A nanobody against an archaeal thioredoxin

A methionine sits on a helix of this archaeal thioredoxin, its flexible, sulfur-bearing side chain forming a nonpolar patch with a nearby leucine, cysteine and proline. Acidic residues lie to either side, and a nanobody is modelled across this mixed surface.

The target sequence is: MVFQELVTDLDLSNHDNFVKNDFSVVHYFSDAKMDCLCVLPIFEGIAEEFNGKAQFGKVNIEEAEDVAKKHKVLRVPSILFFKKGNVIDRIEKFNSEDALRDKISCLL

The starting nanobody sequence is: EVQLVESGGGLVQTGDSLRLSCAASGSLGIIYLGAWFRQAPGKQRELVARVSGVGKAHYADFAKVRFTISRDTAKQTVYLQMSSLRPEDTAVYYCAVFTRSGPYWGQGTQVTVSS

Here is the predicted structure of the unmutated complex.
Amino acid sequence: MVFQELVTDLDLSNHDNFVKNDFSVVHYFSDAKMDCLCVLPIFEGIAEEFNGKAQFGKVNIEEAEDVAKKHKVLRVPSILFFKKGNVIDRIEKFNSEDALRDKISCLL
Amino acid sequence: EVQLVESGGGLVQTGDSLRLSCAASGSLGIIYLGAWFRQAPGKQRELVARVSGVGKAHYADFAKVRFTISRDTAKQTVYLQMSSLRPEDTAVYYCAVFTRSGPYWGQGTQVTVSS
């Protein structure tokens, strides 16, 4: 299997345009938090499962603090769900891959 | 059962270079992220660099200029090339590999940089 990164790196320059799509899922993380690093592979796997149905992005909050503040991301890991530029839901306490998959399926 | 084996540490002088290697003993499946961490005496373990499955690298600020992380997917190996070493780089360096089922850690390799 050829590995492919489907999760787009987002910062101030591209975040707002990225989330204007019909359905976007964004992971906010810090390299200083092991929990966040453990979520990265899970998030890539989920992005592969929903490829074509939602767009997936990630934000390193240490490199894009203004983006995190704009969306009131007060803790990491956090996952925000966007439809046409609007936050429609968020996960601020990551639970499991299955819980994330179920949430995405419910919001499609 | 998978083991990560680090090598390449040692005692060097200020200004020297070292290359750390980390190889997996068995199949890990898809490796989403390879990383090197370090821990100096009395300090918290900190990220030095990480490299994604497609080879995209990210570095801590102290490492951006002097260190290079890379990987060899066929050998399931992660490397850290360290240049222009300074005494403050003295630490135990740990390899980590992140898969969908969680992280795997090496035992650590000592790097000591003398004045």

All structures and outcomes here come from computer prediction, and none from measurement. Residues are numbered sequentially along each chain, not by an antibody scheme. Each candidate is made from, and compared with, the best design so far, called the template.

The first candidate combines Arg50→Tyr and Ser52→Arg in the binder's CDR2 loop. In the template, Arg50 forms a salt bridge with target Asp31, and Ser52 hydrogen-bonds to target Glu5. The candidate ranks lower. Tyr50 hydrogen-bonds to Asp31 and touches target Leu37, while Arg52 pairs with Glu5 but lies near target Lys58. The lost charge pair at Asp31 or repulsion from the lysine could be responsible.

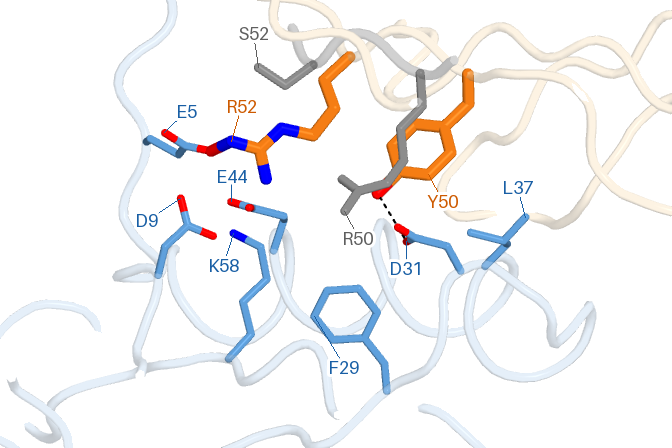
Arg50→Tyr and Ser52→Arg, with old side chains in gray, new ones in orange and target residues, including Glu5, Asp31 and Lys58, in blue. These views use one predicted model apiece and draw its polar contacts as dashes; the discussion ignores those that don't recur across predictions.

Lys56→Gly in CDR2 is tried together with Arg100→Tyr in CDR3. Lys56 pairs with target Asp9, while Arg100 rests on target Gly45 and bridges to Glu49 and Glu97, close to the target's own Arg101. This candidate is expected to be a far weaker binder. It cannot be placed reliably on the target. Both mutations remove a positive charge facing acidic residues, a plausible cause, but their effects are not separated here.

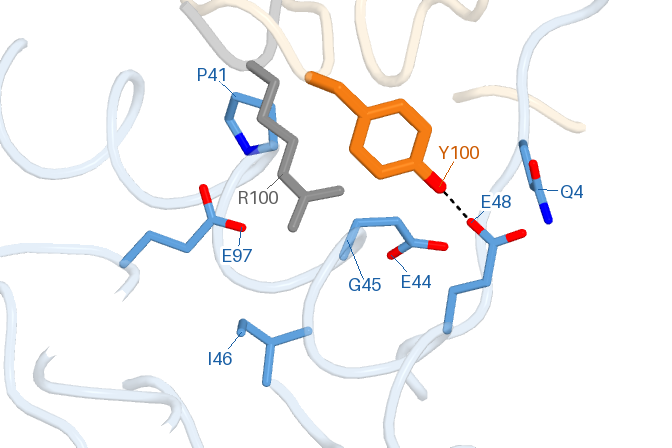
Arg100→Tyr, with target residues including Pro41, Gly45 and Glu97.

Phe98→Met replaces a CDR3 ring that covers target Met34, Leu37 and Cys38. The mutation is predicted to diminish binding. Methionine keeps Met34 and Cys38 but loses Leu37. Elsewhere, binder Leu33 and Arg50 reach target Leu40, and Arg100 gives up its bridge to Glu49. Thinner coverage of the nonpolar patch may outweigh the gains.

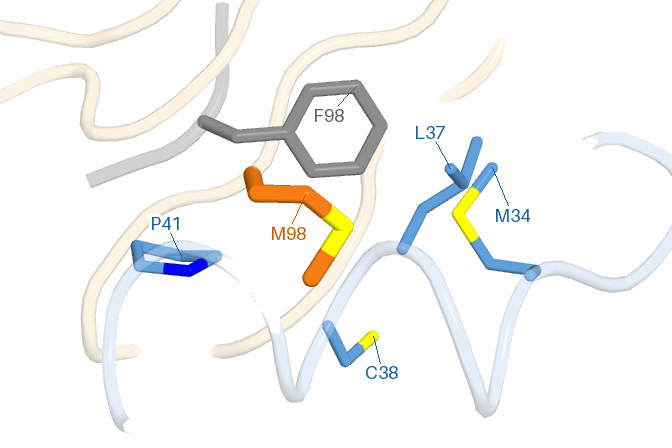
Phe98→Met beside target Met34, Leu37, Cys38 and Pro41.

Another candidate pairs Gly53→Phe with Phe98→Tyr. Gly53, in CDR2, only grazes target Phe3, whereas Phe98 lies on the methionine patch. The pair ranks below the template. Phe53 does settle against Phe3, but Tyr98 leaves Met34 and Leu37 and lies against target Cys38, Pro41 and Ile42. Its hydroxyl may be poorly suited to the original nonpolar seat, although the added bulk at position 53 could also be at fault.

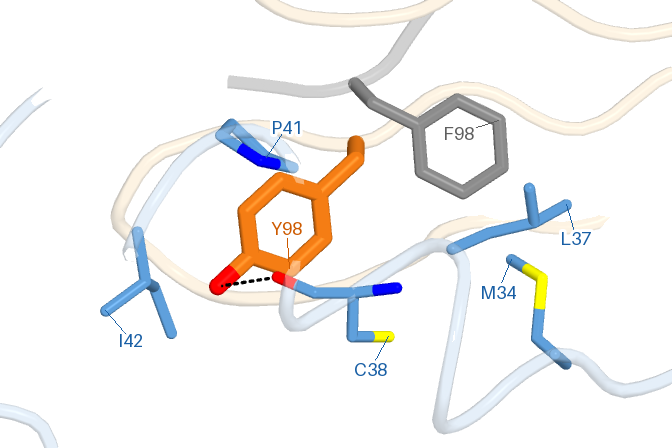
Phe98→Tyr with target Met34, Leu37, Cys38, Pro41 and Ile42.

Arg50→Trp and Arg100→Ser together replace the arginine that pairs with target Asp31 and the one that pairs with Glu49 and Glu97. Predicted binding falls sharply, and no dependable arrangement of the complex emerges. Neither replacement can form a salt bridge, so the binder may have lost its anchors on both sides of the nonpolar patch.

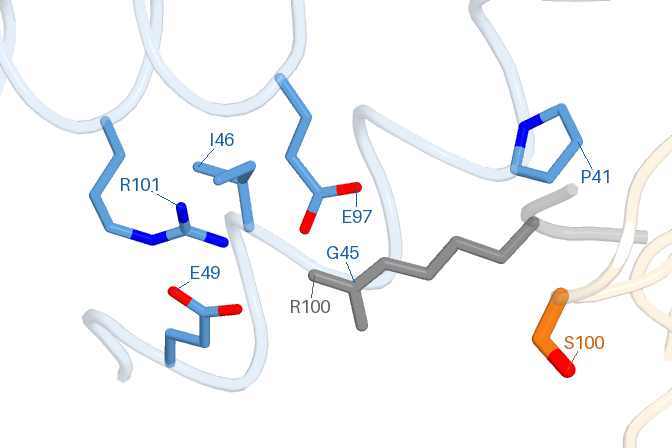
Arg100→Ser, with the variant overlaid on the earlier design's pose, near target Glu49, Glu97 and Arg101.

Ser52→Pro changes the CDR2 serine that hydrogen-bonds to target Glu5. The result is expected to be a weaker binder. Proline makes no lasting contact, and binder Lys56 loses its bridge to target Asp9. Proline lacks a hydroxyl and restricts the backbone, so it probably disturbs the loop as well as removing the bond.

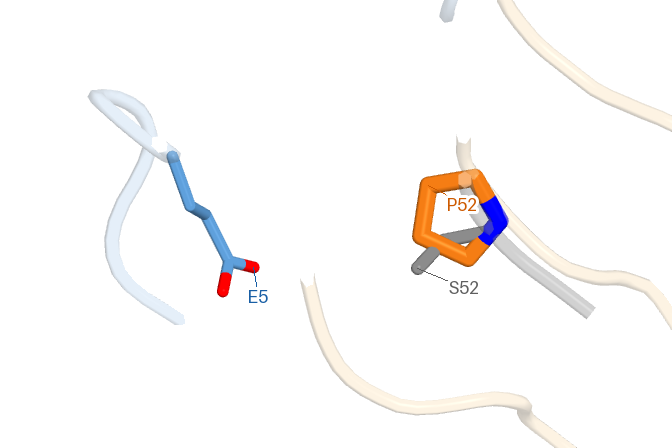
Ser52→Pro next to target Glu5.

In CDR1, Tyr32→Gln exchanges a ring that touches target Phe3, Pro41 and Glu44 for a slimmer polar chain. This candidate ranks higher and becomes the template. Gln32 touches only Pro41, while binder Leu33 and Arg50 now meet target Leu40. Removing the ring may let its neighbours settle closer to the helix. The same Leu40 contacts appear with Phe98→Met, however, so they do not ensure a gain.

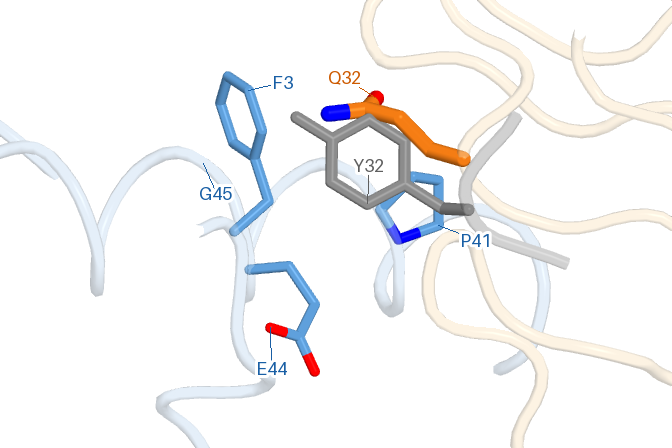
Tyr32→Gln among target Phe3, Pro41, Glu44 and Gly45.

Gly53→Ser and Phe98→Ile are then made together. Gly53 has no regular partner, and Phe98 in this template covers target Met34, Leu37, Cys38 and Pro41. The combination is predicted to boost binding, and both mutations are carried forward. Ile98 retains Met34, Leu37 and Cys38, while Ser53 makes no stable contact. Binder Pro103 gains Met34 and Lys56 gains a bridge to target Glu5, while Arg100 moves away from target Gly45 and the like charge of Arg101. A compact branched side chain may fit the patch better, but an indirect effect of the serine on CDR2 cannot be excluded.

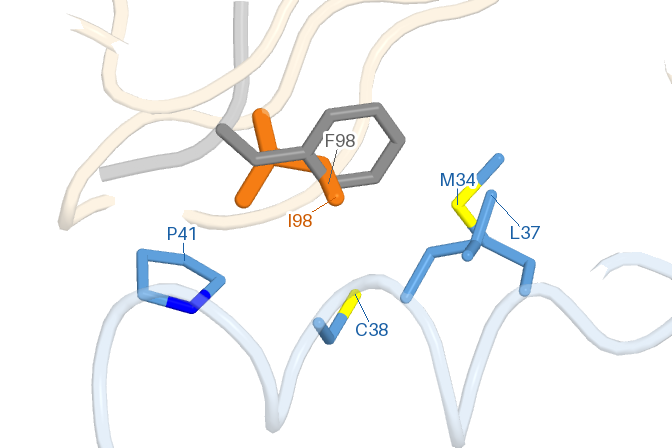
Phe98→Ile against target Met34, Leu37, Cys38 and Pro41.

Val54→Ile enlarges a CDR2 residue that has no persistent contact in the current template. The ranking is essentially unchanged, and valine stays. Ile54 reaches target Phe3, but this extra nonpolar contact apparently adds little.

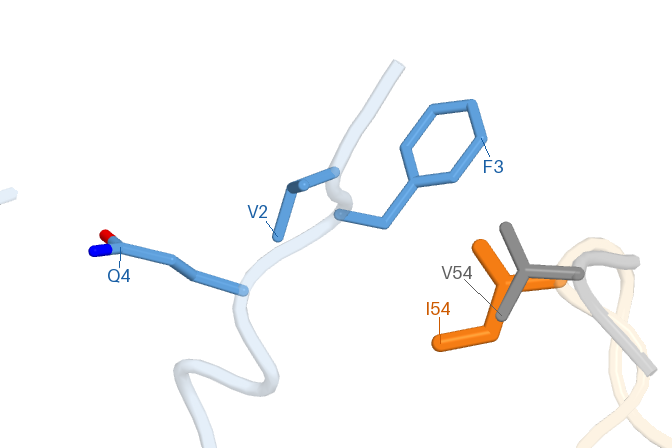
Val54→Ile near target Val2, Phe3 and Gln4.

Arg50→His alters the residue that both pairs with target Asp31 and leans on Leu40. A weaker binder is expected. Histidine hydrogen-bonds to Asp31 but does not reach Leu40, and binder Lys56 packs less closely against Glu5. Shorter and mostly uncharged, histidine seems to share the limitation of tyrosine here, offering a hydrogen bond in place of a salt bridge.

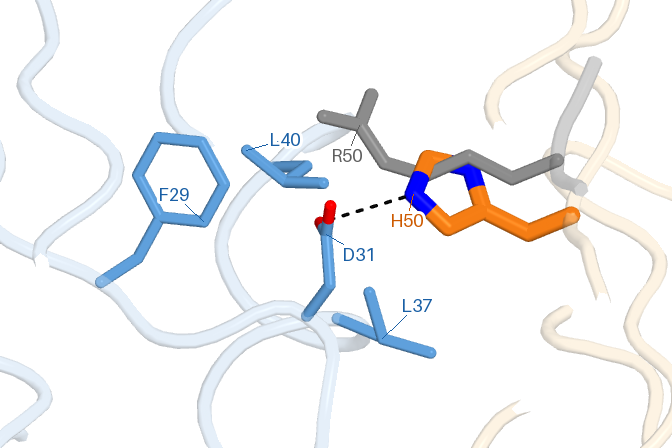
Arg50→His with target Phe29, Asp31, Leu37 and Leu40.

Leu33→Arg changes the CDR1 leucine that rests against target Leu40. The candidate ranks far lower, and its position on the target is uncertain. A long charged side chain is probably costly to bury against a leucine, which cannot compensate for the water that the charge must shed.

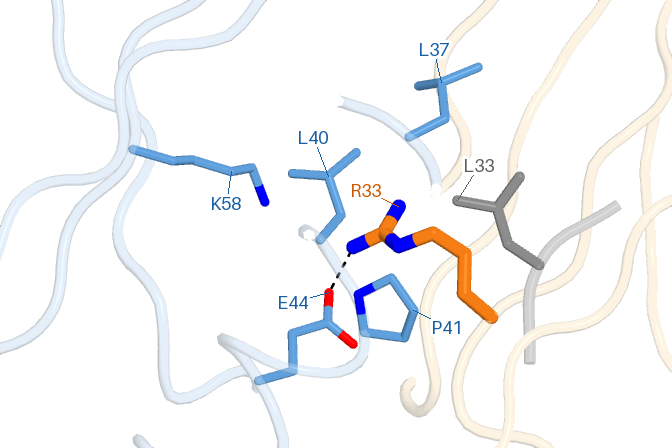
Leu33→Arg, with target residues including Leu37, Leu40 and Glu44.

Leu33→Phe puts an aromatic ring at the same contact with target Leu40. It is predicted to diminish binding greatly. Phe33 keeps Leu40 and adds target Leu37, so the contacts alone do not explain the loss. Taken with the arginine result, it suggests a space that accepts leucine but not these larger side chains.

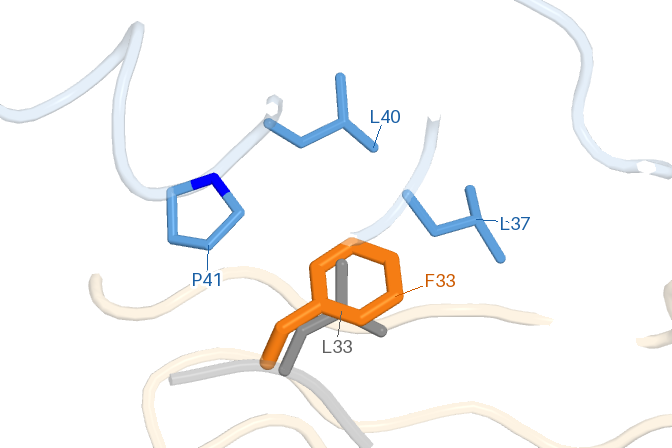
Leu33→Phe beside target Leu37, Leu40 and Pro41.

Arg50→Thr places a short, branched residue where arginine meets target Asp31 and Leu40. This candidate is expected to be a much weaker binder, and the prediction settles on no trustworthy complex. Threonine has neither the charge nor the reach of arginine, and may be too short even for the hydrogen bond that histidine and tyrosine make.

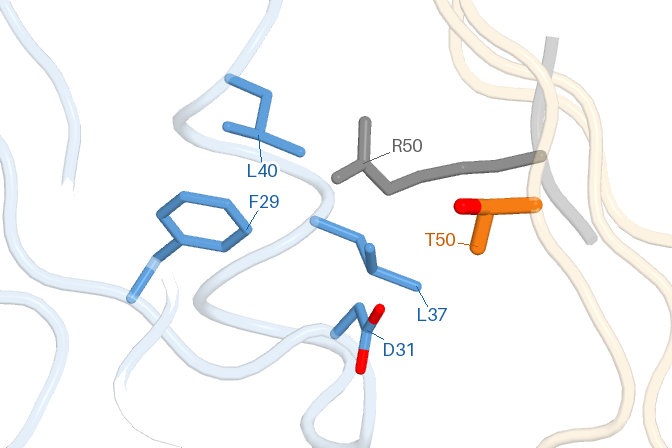
Arg50→Thr with target Phe29, Asp31, Leu37 and Leu40.

Lys56→Gly is now tried alone. In this template the lysine bridges to target Glu5 and Asp9 while lying near target Lys58. Predicted binding holds about level, and the template is retained. Gly56 has no consistent contact, so the bridges may be worth little, perhaps offset by solvent exposure and the nearby positive charge. This points to Arg100→Tyr as the likelier cause of the earlier loss when the two were combined, though the template has changed since.

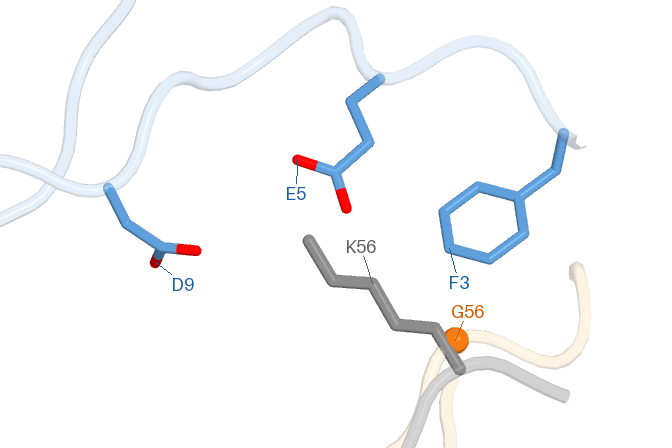
Lys56→Gly near target Phe3, Glu5 and Asp9.

Ile98→Trp replaces the CDR3 side chain lying on target Met34, Leu37 and Cys38. It ranks far below the template. Tryptophan keeps Leu37 and Cys38, but both it and binder Pro103 lose Met34, and Lys56 parts from Glu5. The broad ring probably pushes CDR3 off the methionine. Each lower-ranking substitution at position 98 gives up Met34, Leu37 or both.

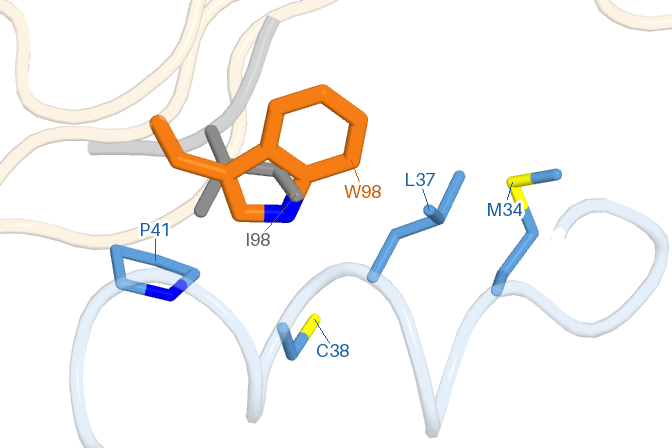
Ile98→Trp against target Met34, Leu37, Cys38 and Pro41.

Gln32→Ile is combined with Ala96→Ile. The glutamine touches target Pro41, and the alanine, in CDR3, just brushes Met34. Together they are predicted to diminish binding severely. Ile32 stays on Pro41, joined by binder Leu33, while Ile96 meets Met34 and Ile98 loses it. Added bulk at position 96 may displace a better contact, although the change at 32 could contribute.

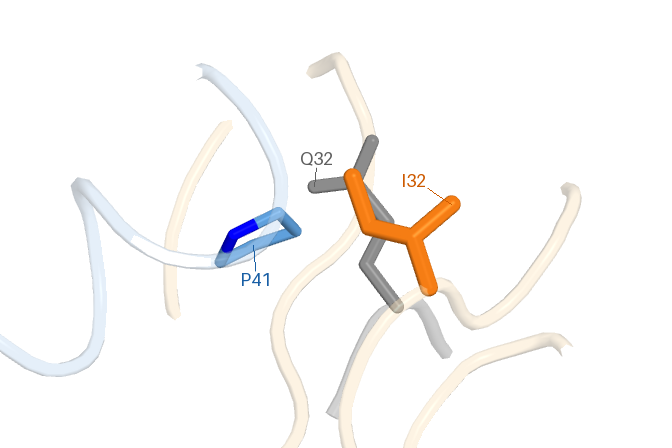
Gln32→Ile beside target Pro41.

Arg50→Ser and Ala96→Arg remove the arginine at target Asp31 and Leu40 and introduce one where alanine skims Met34. The candidate ranks much lower, with no reliable binding geometry. Losing the Asp31 bridge could suffice, as the threonine variant suggests, and a bulky charge beside the methionine may add to the cost.

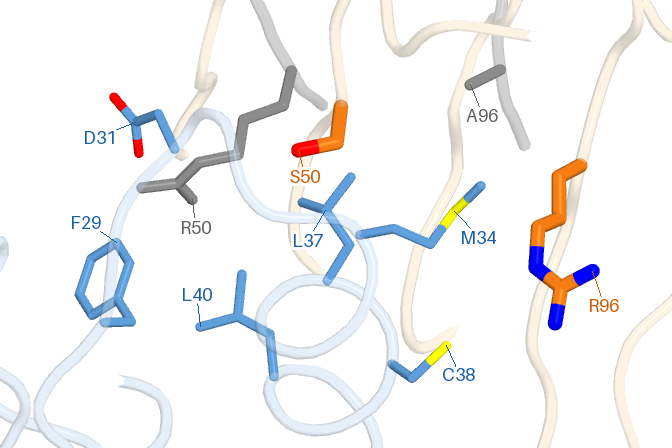
Arg50→Ser and Ala96→Arg, with target residues including Asp31, Met34 and Leu40.

Ile31→His changes a CDR1 residue that has no sustained contact with the target. The candidate is expected to be a stronger binder and becomes the template. His31 lies along target Pro41, Glu44, Gly45 and Glu48, and hydrogen-bonds to Glu48. Binder Leu33 gains target Leu37, and Ile98 and Arg100 gain Pro41, while Gln32 leaves Pro41 and binder Phe37 leaves Met34. Histidine probably suits this stretch because its flat ring can approach the helix at the glycine while offering a hydrogen bond to an acidic neighbour.

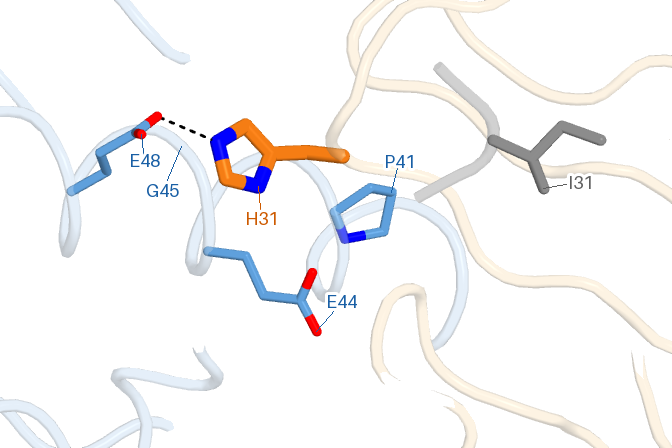
Ile31→His, with the old binder overlaid on the new pose, beside target Pro41, Glu44, Gly45 and Glu48.

The best design overall carries Ile31→His, Tyr32→Gln, Gly53→Ser and Phe98→Ile. It ranks far higher than the starting nanobody, and its interface is predicted with confidence.

Its sequence is: EVQLVESGGGLVQTGDSLRLSCAASGSLGIHQLGAWFRQAPGKQRELVARVSSVGKAHYADFAKVRFTISRDTAKQTVYLQMSSLRPEDTAVYYCAVITRSGPYWGQGTQVTVSS

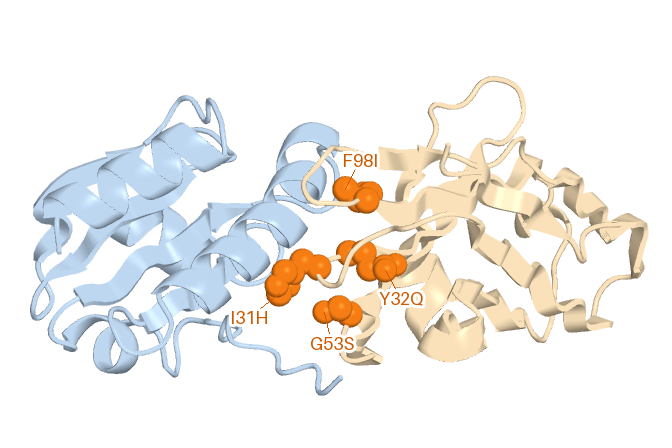
The whole final complex, with the target in pale blue, the binder in pale orange and side chains that differ from the start as orange spheres.

The predictions favor a binder that covers target Met34, Leu37, Cys38 and Leu40 with closely fitting nonpolar side chains. Leucine at binder position 33 and isoleucine at 98 serve this purpose, supported by Pro103 and the framework residues Phe37 and Trp105. Around that core, they favor arginine at 50 to pair with target Asp31 and, on less direct evidence, arginine at 100 facing Glu97. In CDR1 they prefer histidine at 31, within reach of target Glu48, and glutamine over tyrosine at 32. Positions 54 and 56 tolerate the single changes tried.

The changes to avoid are neutral replacements for Arg50, larger or charged residues at 33, proline at 52, and side chains at 98 that let go of target Met34 or Leu37. Bulk at 96 is also suspect, although it is only tried alongside other mutations. On this surface, the predictions reward a snug nonpolar fit and well-placed polar partners more than added side-chain size.